# Mutations in a nanobody designed against a gammaproteobacterial fimbrial protein

Target, a fimbrial protein from Gammaproteobacteria: MEAWITGKRVSLWWVCLLAGTLLAPPPVQALNSTTVTVRVMVLGPPCTINNNQIIEVDFGEVITTRLDGSHYWQPINYNLNCAGANSNALRLQIRGEETTFFKGGLQTDRSDLGIIIVSDGKLMPVNNWLNFTYPTEPRIHAVPIKKTSAVLSGGSFSAGATMVVDYQ

Starting nanobody, numbered sequentially rather than by an antibody scheme: QVQLVESGGGLVQPGRSLRLSCAASGYTGNPFFMAWYRQAPGKQRELVASILENGYRSYADSVKGRFTISRDNGKNTVYLQMNSLKPEDTAVYYCNVGYVEYWGQGTQVTVSS

Folding the sequences together gives this model.
Amino acid sequence: MEAWITGKRVSLWWVCLLAGTLLAPPPVQALNSTTVTVRVMVLGPPCTINNNQIIEVDFGEVITTRLDGSHYWQPINYNLNCAGANSNALRLQIRGEETTFFKGGLQTDRSDLGIIIVSDGKLMPVNNWLNFTYPTEPRIHAVPIKKTSAVLSGGSFSAGATMVVDYQ
Amino acid sequence: QVQLVESGGGLVQPGRSLRLSCAASGYTGNPFFMAWYRQAPGKQRELVASILENGYRSYADSVKGRFTISRDNGKNTVYLQMNSLKPEDTAVYYCNVGYVEYWGQGTQVTVSS
């Protein structure tokens, strides 16, 4: 359960190292928990996205049997400055490798674990455009999901993606 | 405006069944996520069951085998069939659509002899 980072530290939960009364037992909780991190690069020629900084979504320590699309939802927080754009009619895409087991999901570094992107309560498939009108920005969340029959080993998982904003 | 209306709660004896329903009026398209949460007095709200657009279902361990979630996408309605009810199932049950976006007002379920 150590060194399971994908650009994110979580390492810590080994909490099992000593402090205080010293005797903390060695927890082997790693089989049912892991760390999930998603890093989103930005590319928005008509806009500046997140001040040109990577958007980092940290799911923290998660229980692998709960990676079912219903737990561990996180916002994809970003800011968008399109004041110099020629038009407010824009579109947004999360670009990345698609999962094989869940259409439209973002593939992680594990074949049986993906990240689902949701905009305003509806599935936002990776590599598909979402139209919007600036300054109203889509509210985007991410949620991890594993292949139904999979048993995930412990360790860190990560995914990479690119947020792209363009004219409609 | 999206409005969620829960129904089907009530007072029942242990071992009996209830069926909750929640209709999401005003919602356009199919929500990716629909769920039932519950909150007992003095406790935090907890996820009871969820169902995704593709039919994936998830249940809290305390209700597996007793509760069944289902949805009717044509009516944007989610259901919770609650069998073999126990006193510890007593709570206000809330419908949720779109994770953090829309919540119902809640329906009371009381299981008491």

All structures and binding effects here are computed predictions that await experimental testing.

1. The first mutant is Ser58Ala + Gly98Arg. In CDR2, Ser58 hydrogen-bonds to target Asp68, while Gly98 in CDR3 only grazes target Gly121. The pair yields a binder predicted to grip more firmly than the starting nanobody, and it becomes the working design. Ala58 still rests against Asp68, and Arg98 lies on target Trp73 while hydrogen-bonding to the backbone of target Ser70. The added reach of arginine plausibly outweighs the loss of two hydrogen bonds, from binder Ser58 and Ser50.

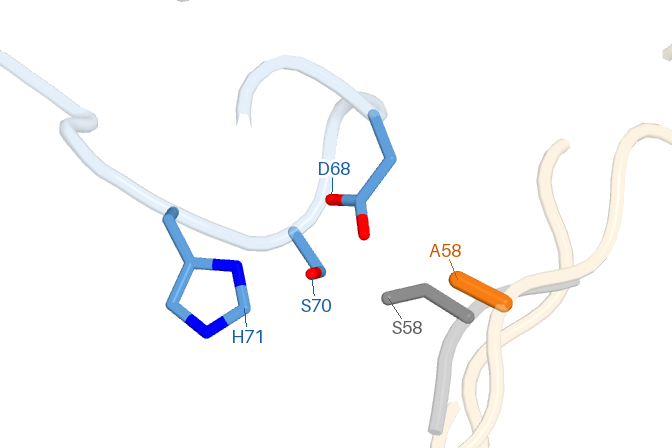
Ser58Ala near target Asp68, Ser70 and His71, with the old side chain gray, the new one orange and target residues blue. In every panel, a dashed line is a polar contact in that particular model; the discussion ignores those that don't recur across predictions.

2. Pro31Tyr + Phe32Tyr alters CDR1. Pro31 brushes target Gly121, while Phe32 nestles among target Trp73, Phe102, Ile116, Val118, Lys122 and Leu123 and forms a backbone hydrogen bond with Gly121. This mutant is predicted to bind far more loosely and is set aside. Tyr31 meets Gly121, and Tyr32 bonds to the backbone of target Gly69 but leaves Phe102, Lys122 and Leu123. A hydroxyl may sit poorly in this largely nonpolar pocket, though replacing the rigid proline could also matter.

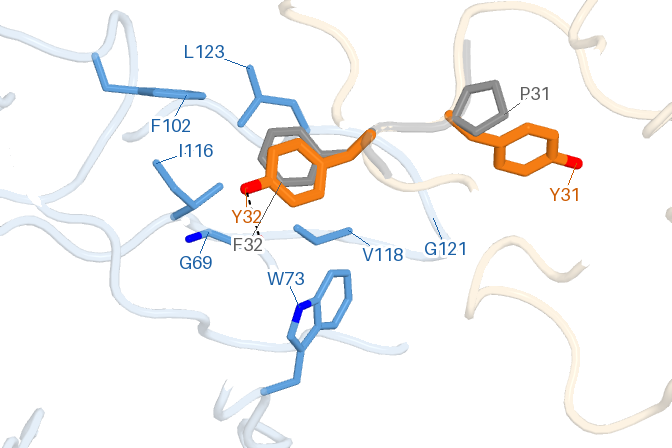
Pro31Tyr + Phe32Tyr, with target Gly69, Trp73, Phe102, Ile116, Val118 and Gly121.

3. Arg98Asn + Val100Glu replaces the arginine that spans target Ser70 and Trp73, along with a valine at the fringe of target Arg139. The change is likely very detrimental to binding, and the working design stays. Asn98 touches only target Gly121, Glu100 finds no lasting partner, and binder Tyr99 loses its contacts with target Asp120 and Gly121. Asparagine seems too short to stand in for arginine.

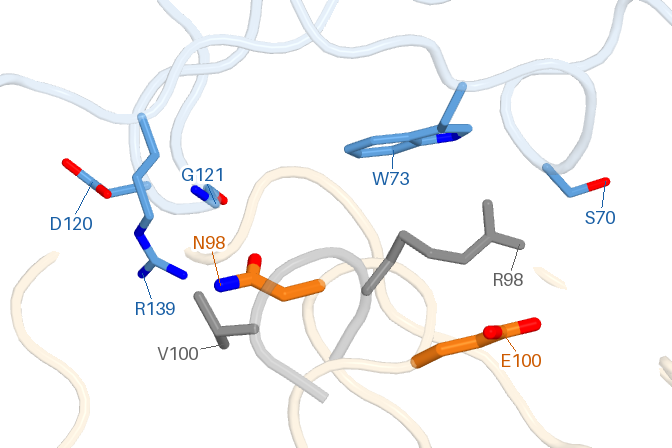
Arg98Asn + Val100Glu, with target Ser70, Trp73, Asp120, Gly121 and Arg139.

4. Gly29Gln + Arg98Val changes a CDR1 glycine that skims target Lys122 and the same arginine on target Ser70 and Trp73. Modelled binding drops sharply, so the mutant is discarded. No reliable bound arrangement emerges, leaving no contacts to interpret. Valine lacks the length and charge of arginine, and the loop may also need the flexibility of glycine.

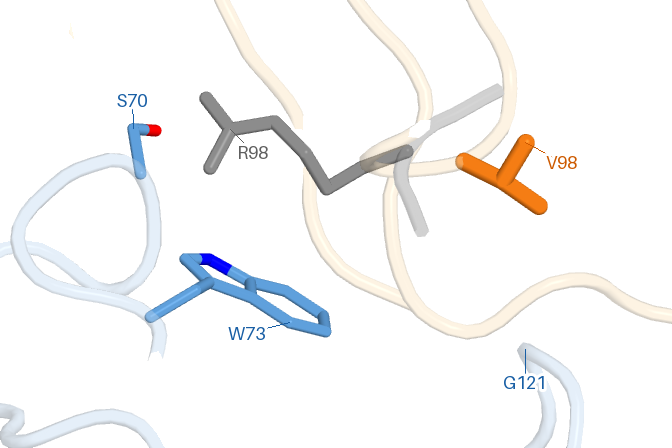
Arg98Val, with target Ser70, Trp73 and Gly121.

5. Tyr56Glu + Tyr99Ser exchanges two aromatic residues, Tyr56 against target Asp68 and Ile145, and Tyr99 against target Asp120 and Gly121. Afterwards the binder is expected to hold on more loosely than the working design, which is retained. Neither new residue makes a steady contact, the binder shifts, and its Arg98 loses the bond to target Ser70. Packing is apparently surrendered with nothing in return, and Glu56 may be repelled by Asp68.

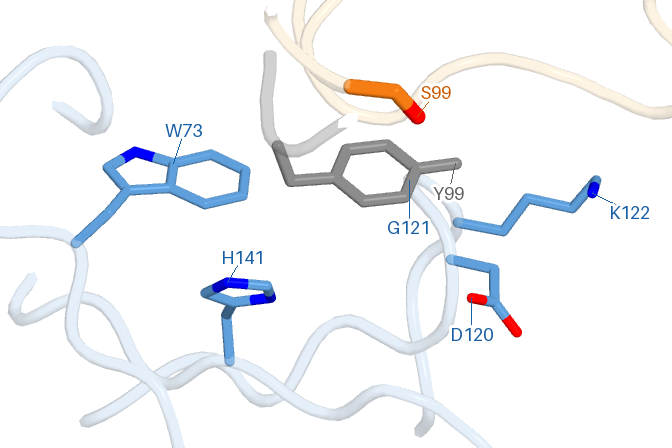
Tyr99Ser, with target Trp73, Asp120, Gly121, Lys122 and His141.

6. Tyr27Phe + Tyr99Asp involves CDR1 Tyr27, which has no steady contact in the working design, and Tyr99, which lies on target Asp120 and Gly121. The result is a binder predicted to grip more firmly, and both mutations are carried forward. Phe27 settles against target Gly121 and Lys122, and Asp99 forms a salt bridge with target Arg139. Aspartate is small like serine but brings a complementary charge, which may be the difference, although Phe27 could share the credit.

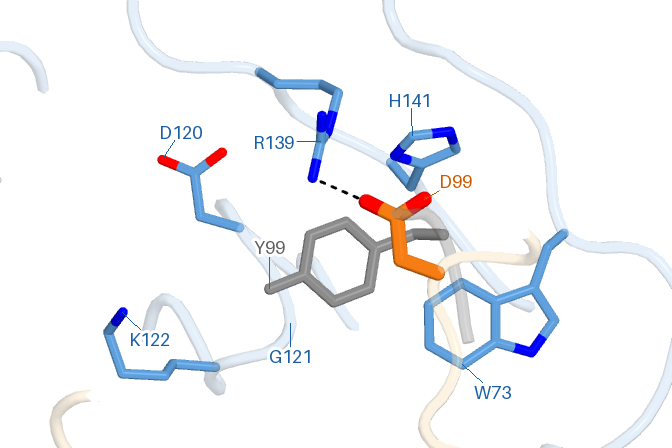
Tyr99Asp, with target Trp73, Asp120, Gly121, Arg139 and His141.

7. In Gly29Glu + Phe33Gln, the outgoing glycine borders target Lys122, and the phenylalanine covers target Gly69, Ser70 and Trp73. Predicted binding is much looser, and neither mutation is kept. Glu29 gains a salt bridge with Lys122 and Gln33 a hydrogen bond to Ser70, but binder Phe27 and Thr28 lose their hold on the target. The new polar contacts probably cannot repay a disturbed CDR1 and the loss of a flat ring.

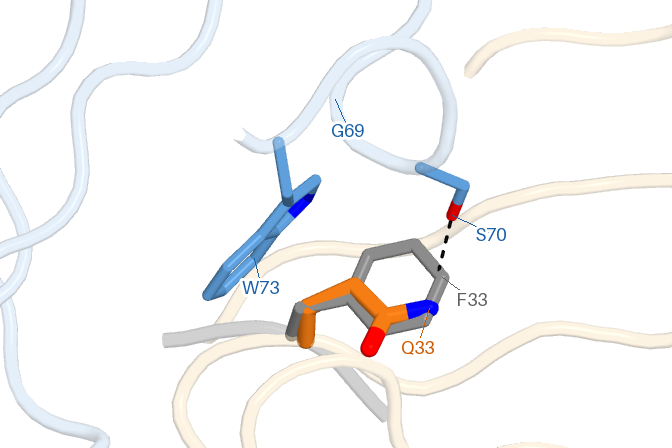
Phe33Gln, with target Gly69, Ser70 and Trp73.

8. Phe33Tyr + Tyr56Gln revisits the ring over target Gly69, Ser70 and Trp73, together with a tyrosine that now only brushes target Thr148. The pair is likely beneficial for binding and enters the working design. Tyr33 preserves the packing and adds a hydrogen bond to Ser70. Gln56 bonds to Thr148 and the backbone of target Lys146, while binder Leu52 gains contact with target Ile145. Unlike glutamate, glutamine is neutral and can donate hydrogen bonds, which may suit this polar edge.

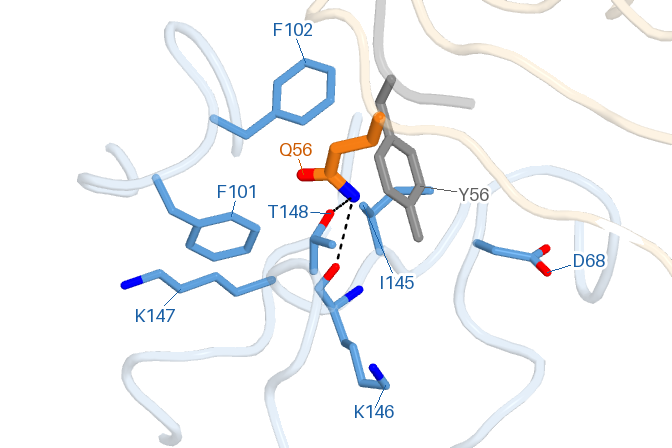
Tyr56Gln, with target Asp68, Ile145, Lys146, Lys147 and Thr148.

9. Tyr33His + Arg98Lys changes two residues that each hydrogen-bond to target Ser70 and lean on target Trp73. Binding holds about steady in the model, and the working design is unchanged. His33 keeps its bond to Ser70 but leaves Trp73, whereas Lys98 does the reverse. A polar ring and a long basic side chain thus seem adequate, even without the particular bond that arginine makes.

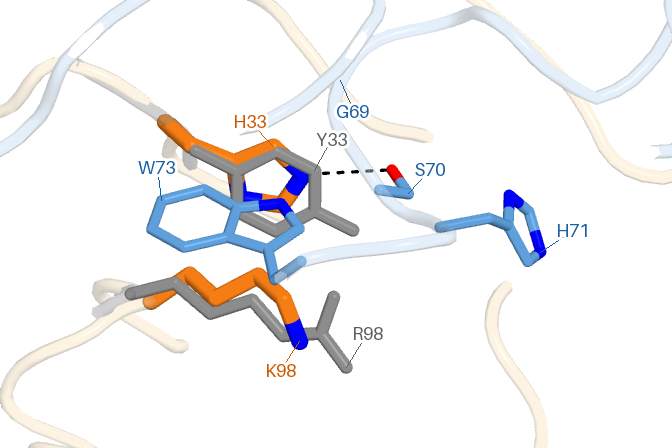
Tyr33His + Arg98Lys, with target Gly69, Ser70, His71 and Trp73.

10. Arg98Leu + Asp99Glu alters CDR3 neighbors, with Arg98 on target Ser70 and Trp73, and Asp99 currently against Trp73 and target His141. With these mutations the binder is expected to hold on far more loosely, and they are dropped. Leu98 touches target Trp73, Gly121 and His141, Glu99 scarcely reaches Trp73, and binder Tyr33 loses its bond to Ser70. Nonpolar packing alone appears insufficient at 98, and the longer acid may fit poorly at 99.

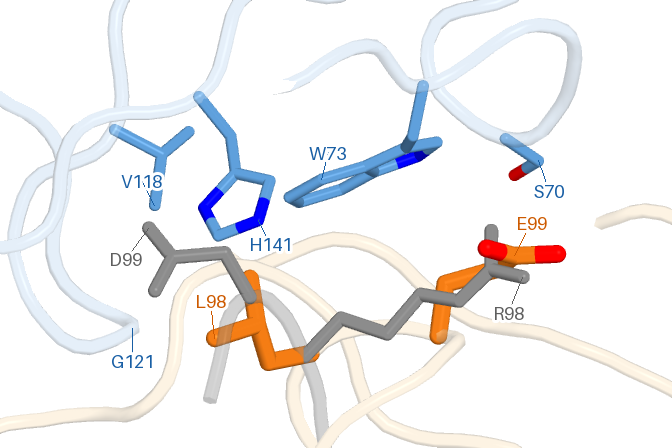
Arg98Leu + Asp99Glu, with target Ser70, Trp73, Gly121 and His141, and the old binder laid onto the new pose.

11. Phe32Ile + Asn54Val replaces the ring enclosed by target Trp73, Phe102, Ile116, Val118, Lys122 and Val143, and a CDR2 asparagine beside Phe102. It gives a binder predicted to grip less firmly, so the working design stands. Val54 still touches Phe102. Ile32 keeps the backbone bond to target Gly121 and meets target Leu123, but loses Trp73, Phe102, Ile116 and Val143, suggesting that it underfills the pocket.

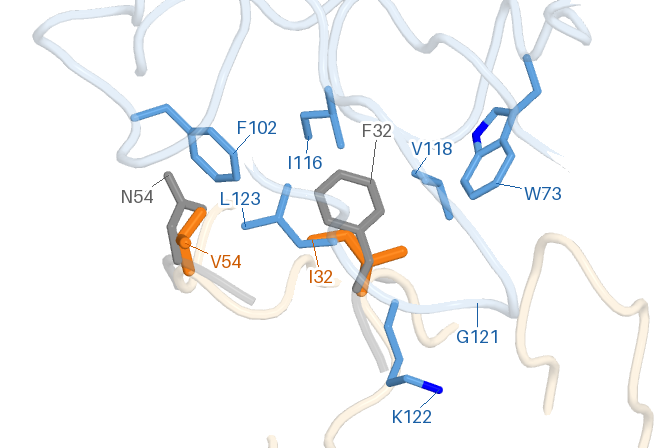
Phe32Ile + Asn54Val, with target Trp73, Phe102, Ile116, Val118, Lys122 and Leu123.

12. Glu53Ile + Val100Pro changes a CDR2 glutamate that grazes target Leu123 and a valine resting on target Asp120. This mutant is predicted to bind more tightly and becomes the working design. Ile53 packs against target Phe102 and Leu123, a nonpolar patch that should suit it better than an acid. Pro100 makes little contact, but neighboring Asp99 gains a hydrogen bond to the Asp120 backbone, so proline may help by shaping CDR3.

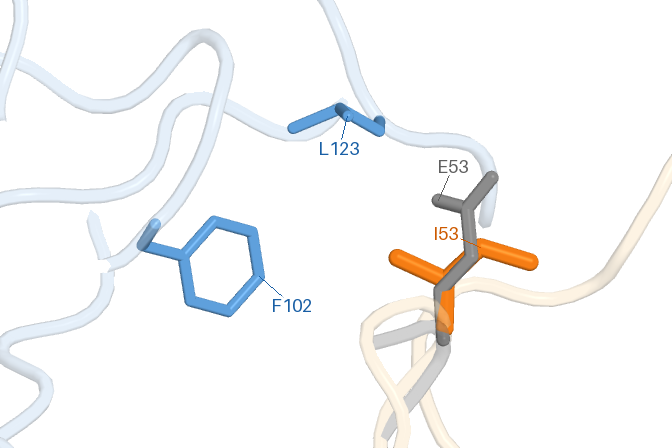
Glu53Ile, with target Phe102 and Leu123.

13. Phe32Leu + Arg98Ala replaces the pocket phenylalanine, which now also reaches target Ile145, and the arginine on target Ser70 and Trp73. The combination is likely to harm binding severely and is not adopted. Leu32 retains most pocket contacts, but Ala98 touches only Trp73. Binder Tyr33 also loses its bond to Ser70, and binder Phe27 leaves the target. Shortening residue 98 is a plausible cause, though leucine may also fit less snugly than a ring.

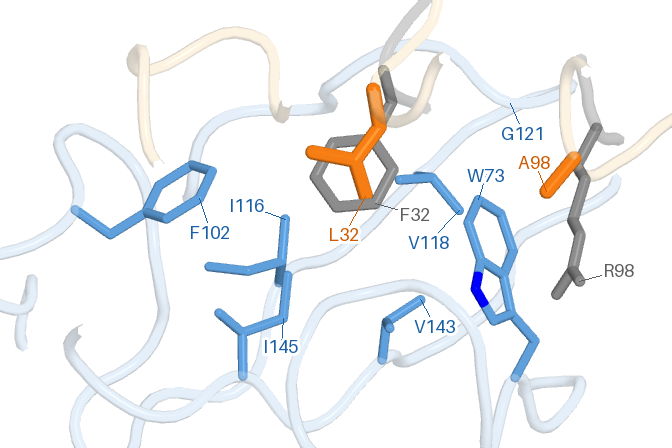
Phe32Leu + Arg98Ala, with target Trp73, Phe102, Ile116, Val118, Val143 and Ile145.

14. Tyr33Ser + Leu52Val shortens the tyrosine over target Gly69, Ser70 and Trp73 and the leucine against target Phe102 and Ile145. Modelled binding falls, and the working design remains. Ser33 makes only glancing contact, Val52 touches Gly69 instead of the nonpolar pair, and binder Ile53 loses Phe102. Both side chains seem too small to reach their former partners properly.

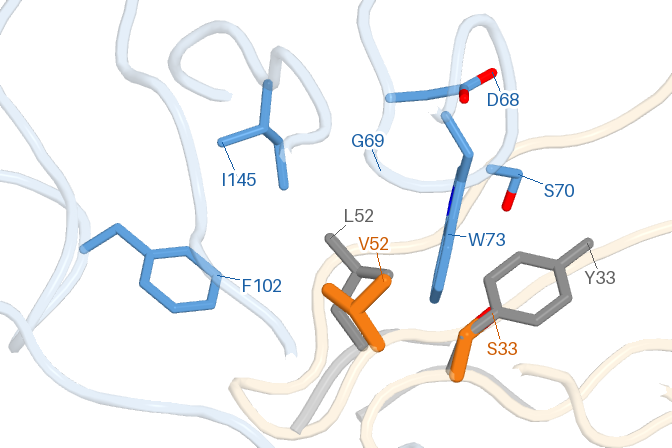
Tyr33Ser + Leu52Val, with target Gly69, Ser70, Trp73, Phe102 and Ile145.

15. Thr28Trp + Leu52Glu changes a CDR1 threonine whose backbone hydrogen-bonds to target Lys122, and the leucine on target Phe102 and Ile145. The binder is then expected to hold on far more loosely, and the mutant is set aside. The model finds no dependable placement, so contacts offer no explanation. A charge on that nonpolar patch would be costly, and tryptophan might crowd CDR1.

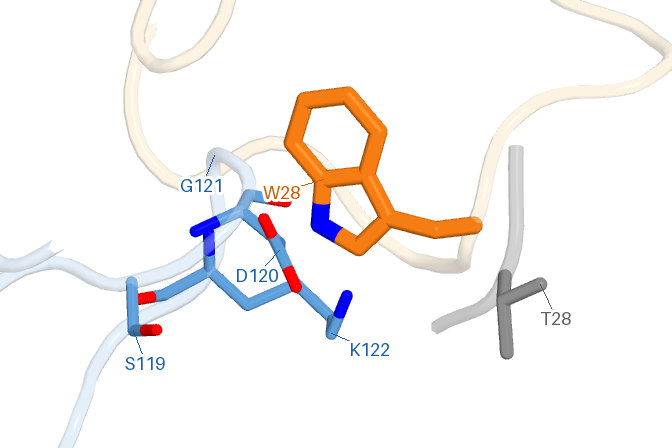
Thr28Trp, with target Ser119, Asp120, Gly121 and Lys122, and the variant laid onto the earlier design's pose.

16. Ser50Arg + Leu52Arg alters CDR2, where Ser50 hydrogen-bonds to target Ser70 and Leu52 meets target Phe102 and Ile145. It yields a binder predicted to grip far less firmly, and the working design stays. Again the bound arrangement is too uncertain to read. Two long, charged side chains may simply not fit where a small polar residue and a nonpolar one sat.

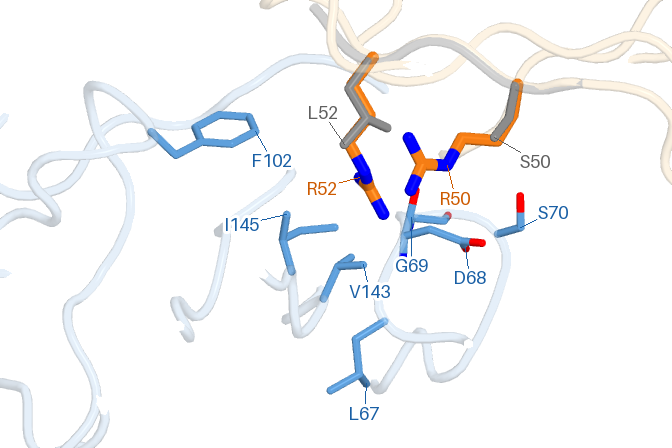
Ser50Arg + Leu52Arg, with target Asp68, Gly69, Ser70, Phe102 and Ile145, and the variant laid onto the earlier design's pose.

The best design overall is mutant 12, which carries Tyr27Phe + Phe33Tyr + Glu53Ile + Tyr56Gln + Ser58Ala + Gly98Arg + Tyr99Asp + Val100Pro. Its interface is modelled with confidence, and it is predicted to bind far better than the starting nanobody.

Final sequence: QVQLVESGGGLVQPGRSLRLSCAASGFTGNPFYMAWYRQAPGKQRELVASILINGQRAYADSVKGRFTISRDNGKNTVYLQMNSLKPEDTAVYYCNVRDPEYWGQGTQVTVSS

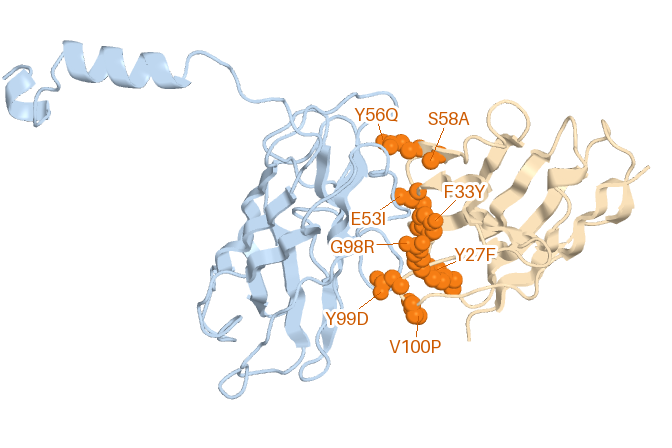
The whole final complex, with the target pale blue, the binder pale orange and side chains that differ from the start as orange spheres.

Since mutations come in pairs, individual preferences are inferences. The predictions favor a nonpolar center, with binder Phe32 filling the pocket formed by target Trp73, Phe102, Ile116, Val118, Val143 and Ile145, and binder Leu52 and Ile53 flanking Phe102. Around it, they favor a hydrogen-bonding ring at binder position 33 and a long basic side chain at 98, both facing target Ser70 and Trp73. Binder Asp99 suits target Arg139, His141 and the Asp120–Gly121 backbone, while a neutral amide at 56 suits target Lys146 and Thr148. Binder Phe27 and Thr28 hold the edge at target Lys122.

The predictions disfavor mutants that replace Phe32 or Gly29, remove the ring at 33, shrink or charge residue 52, or put a neutral side chain at 98. An added salt bridge or hydrogen bond appears most useful when the surrounding packing survives.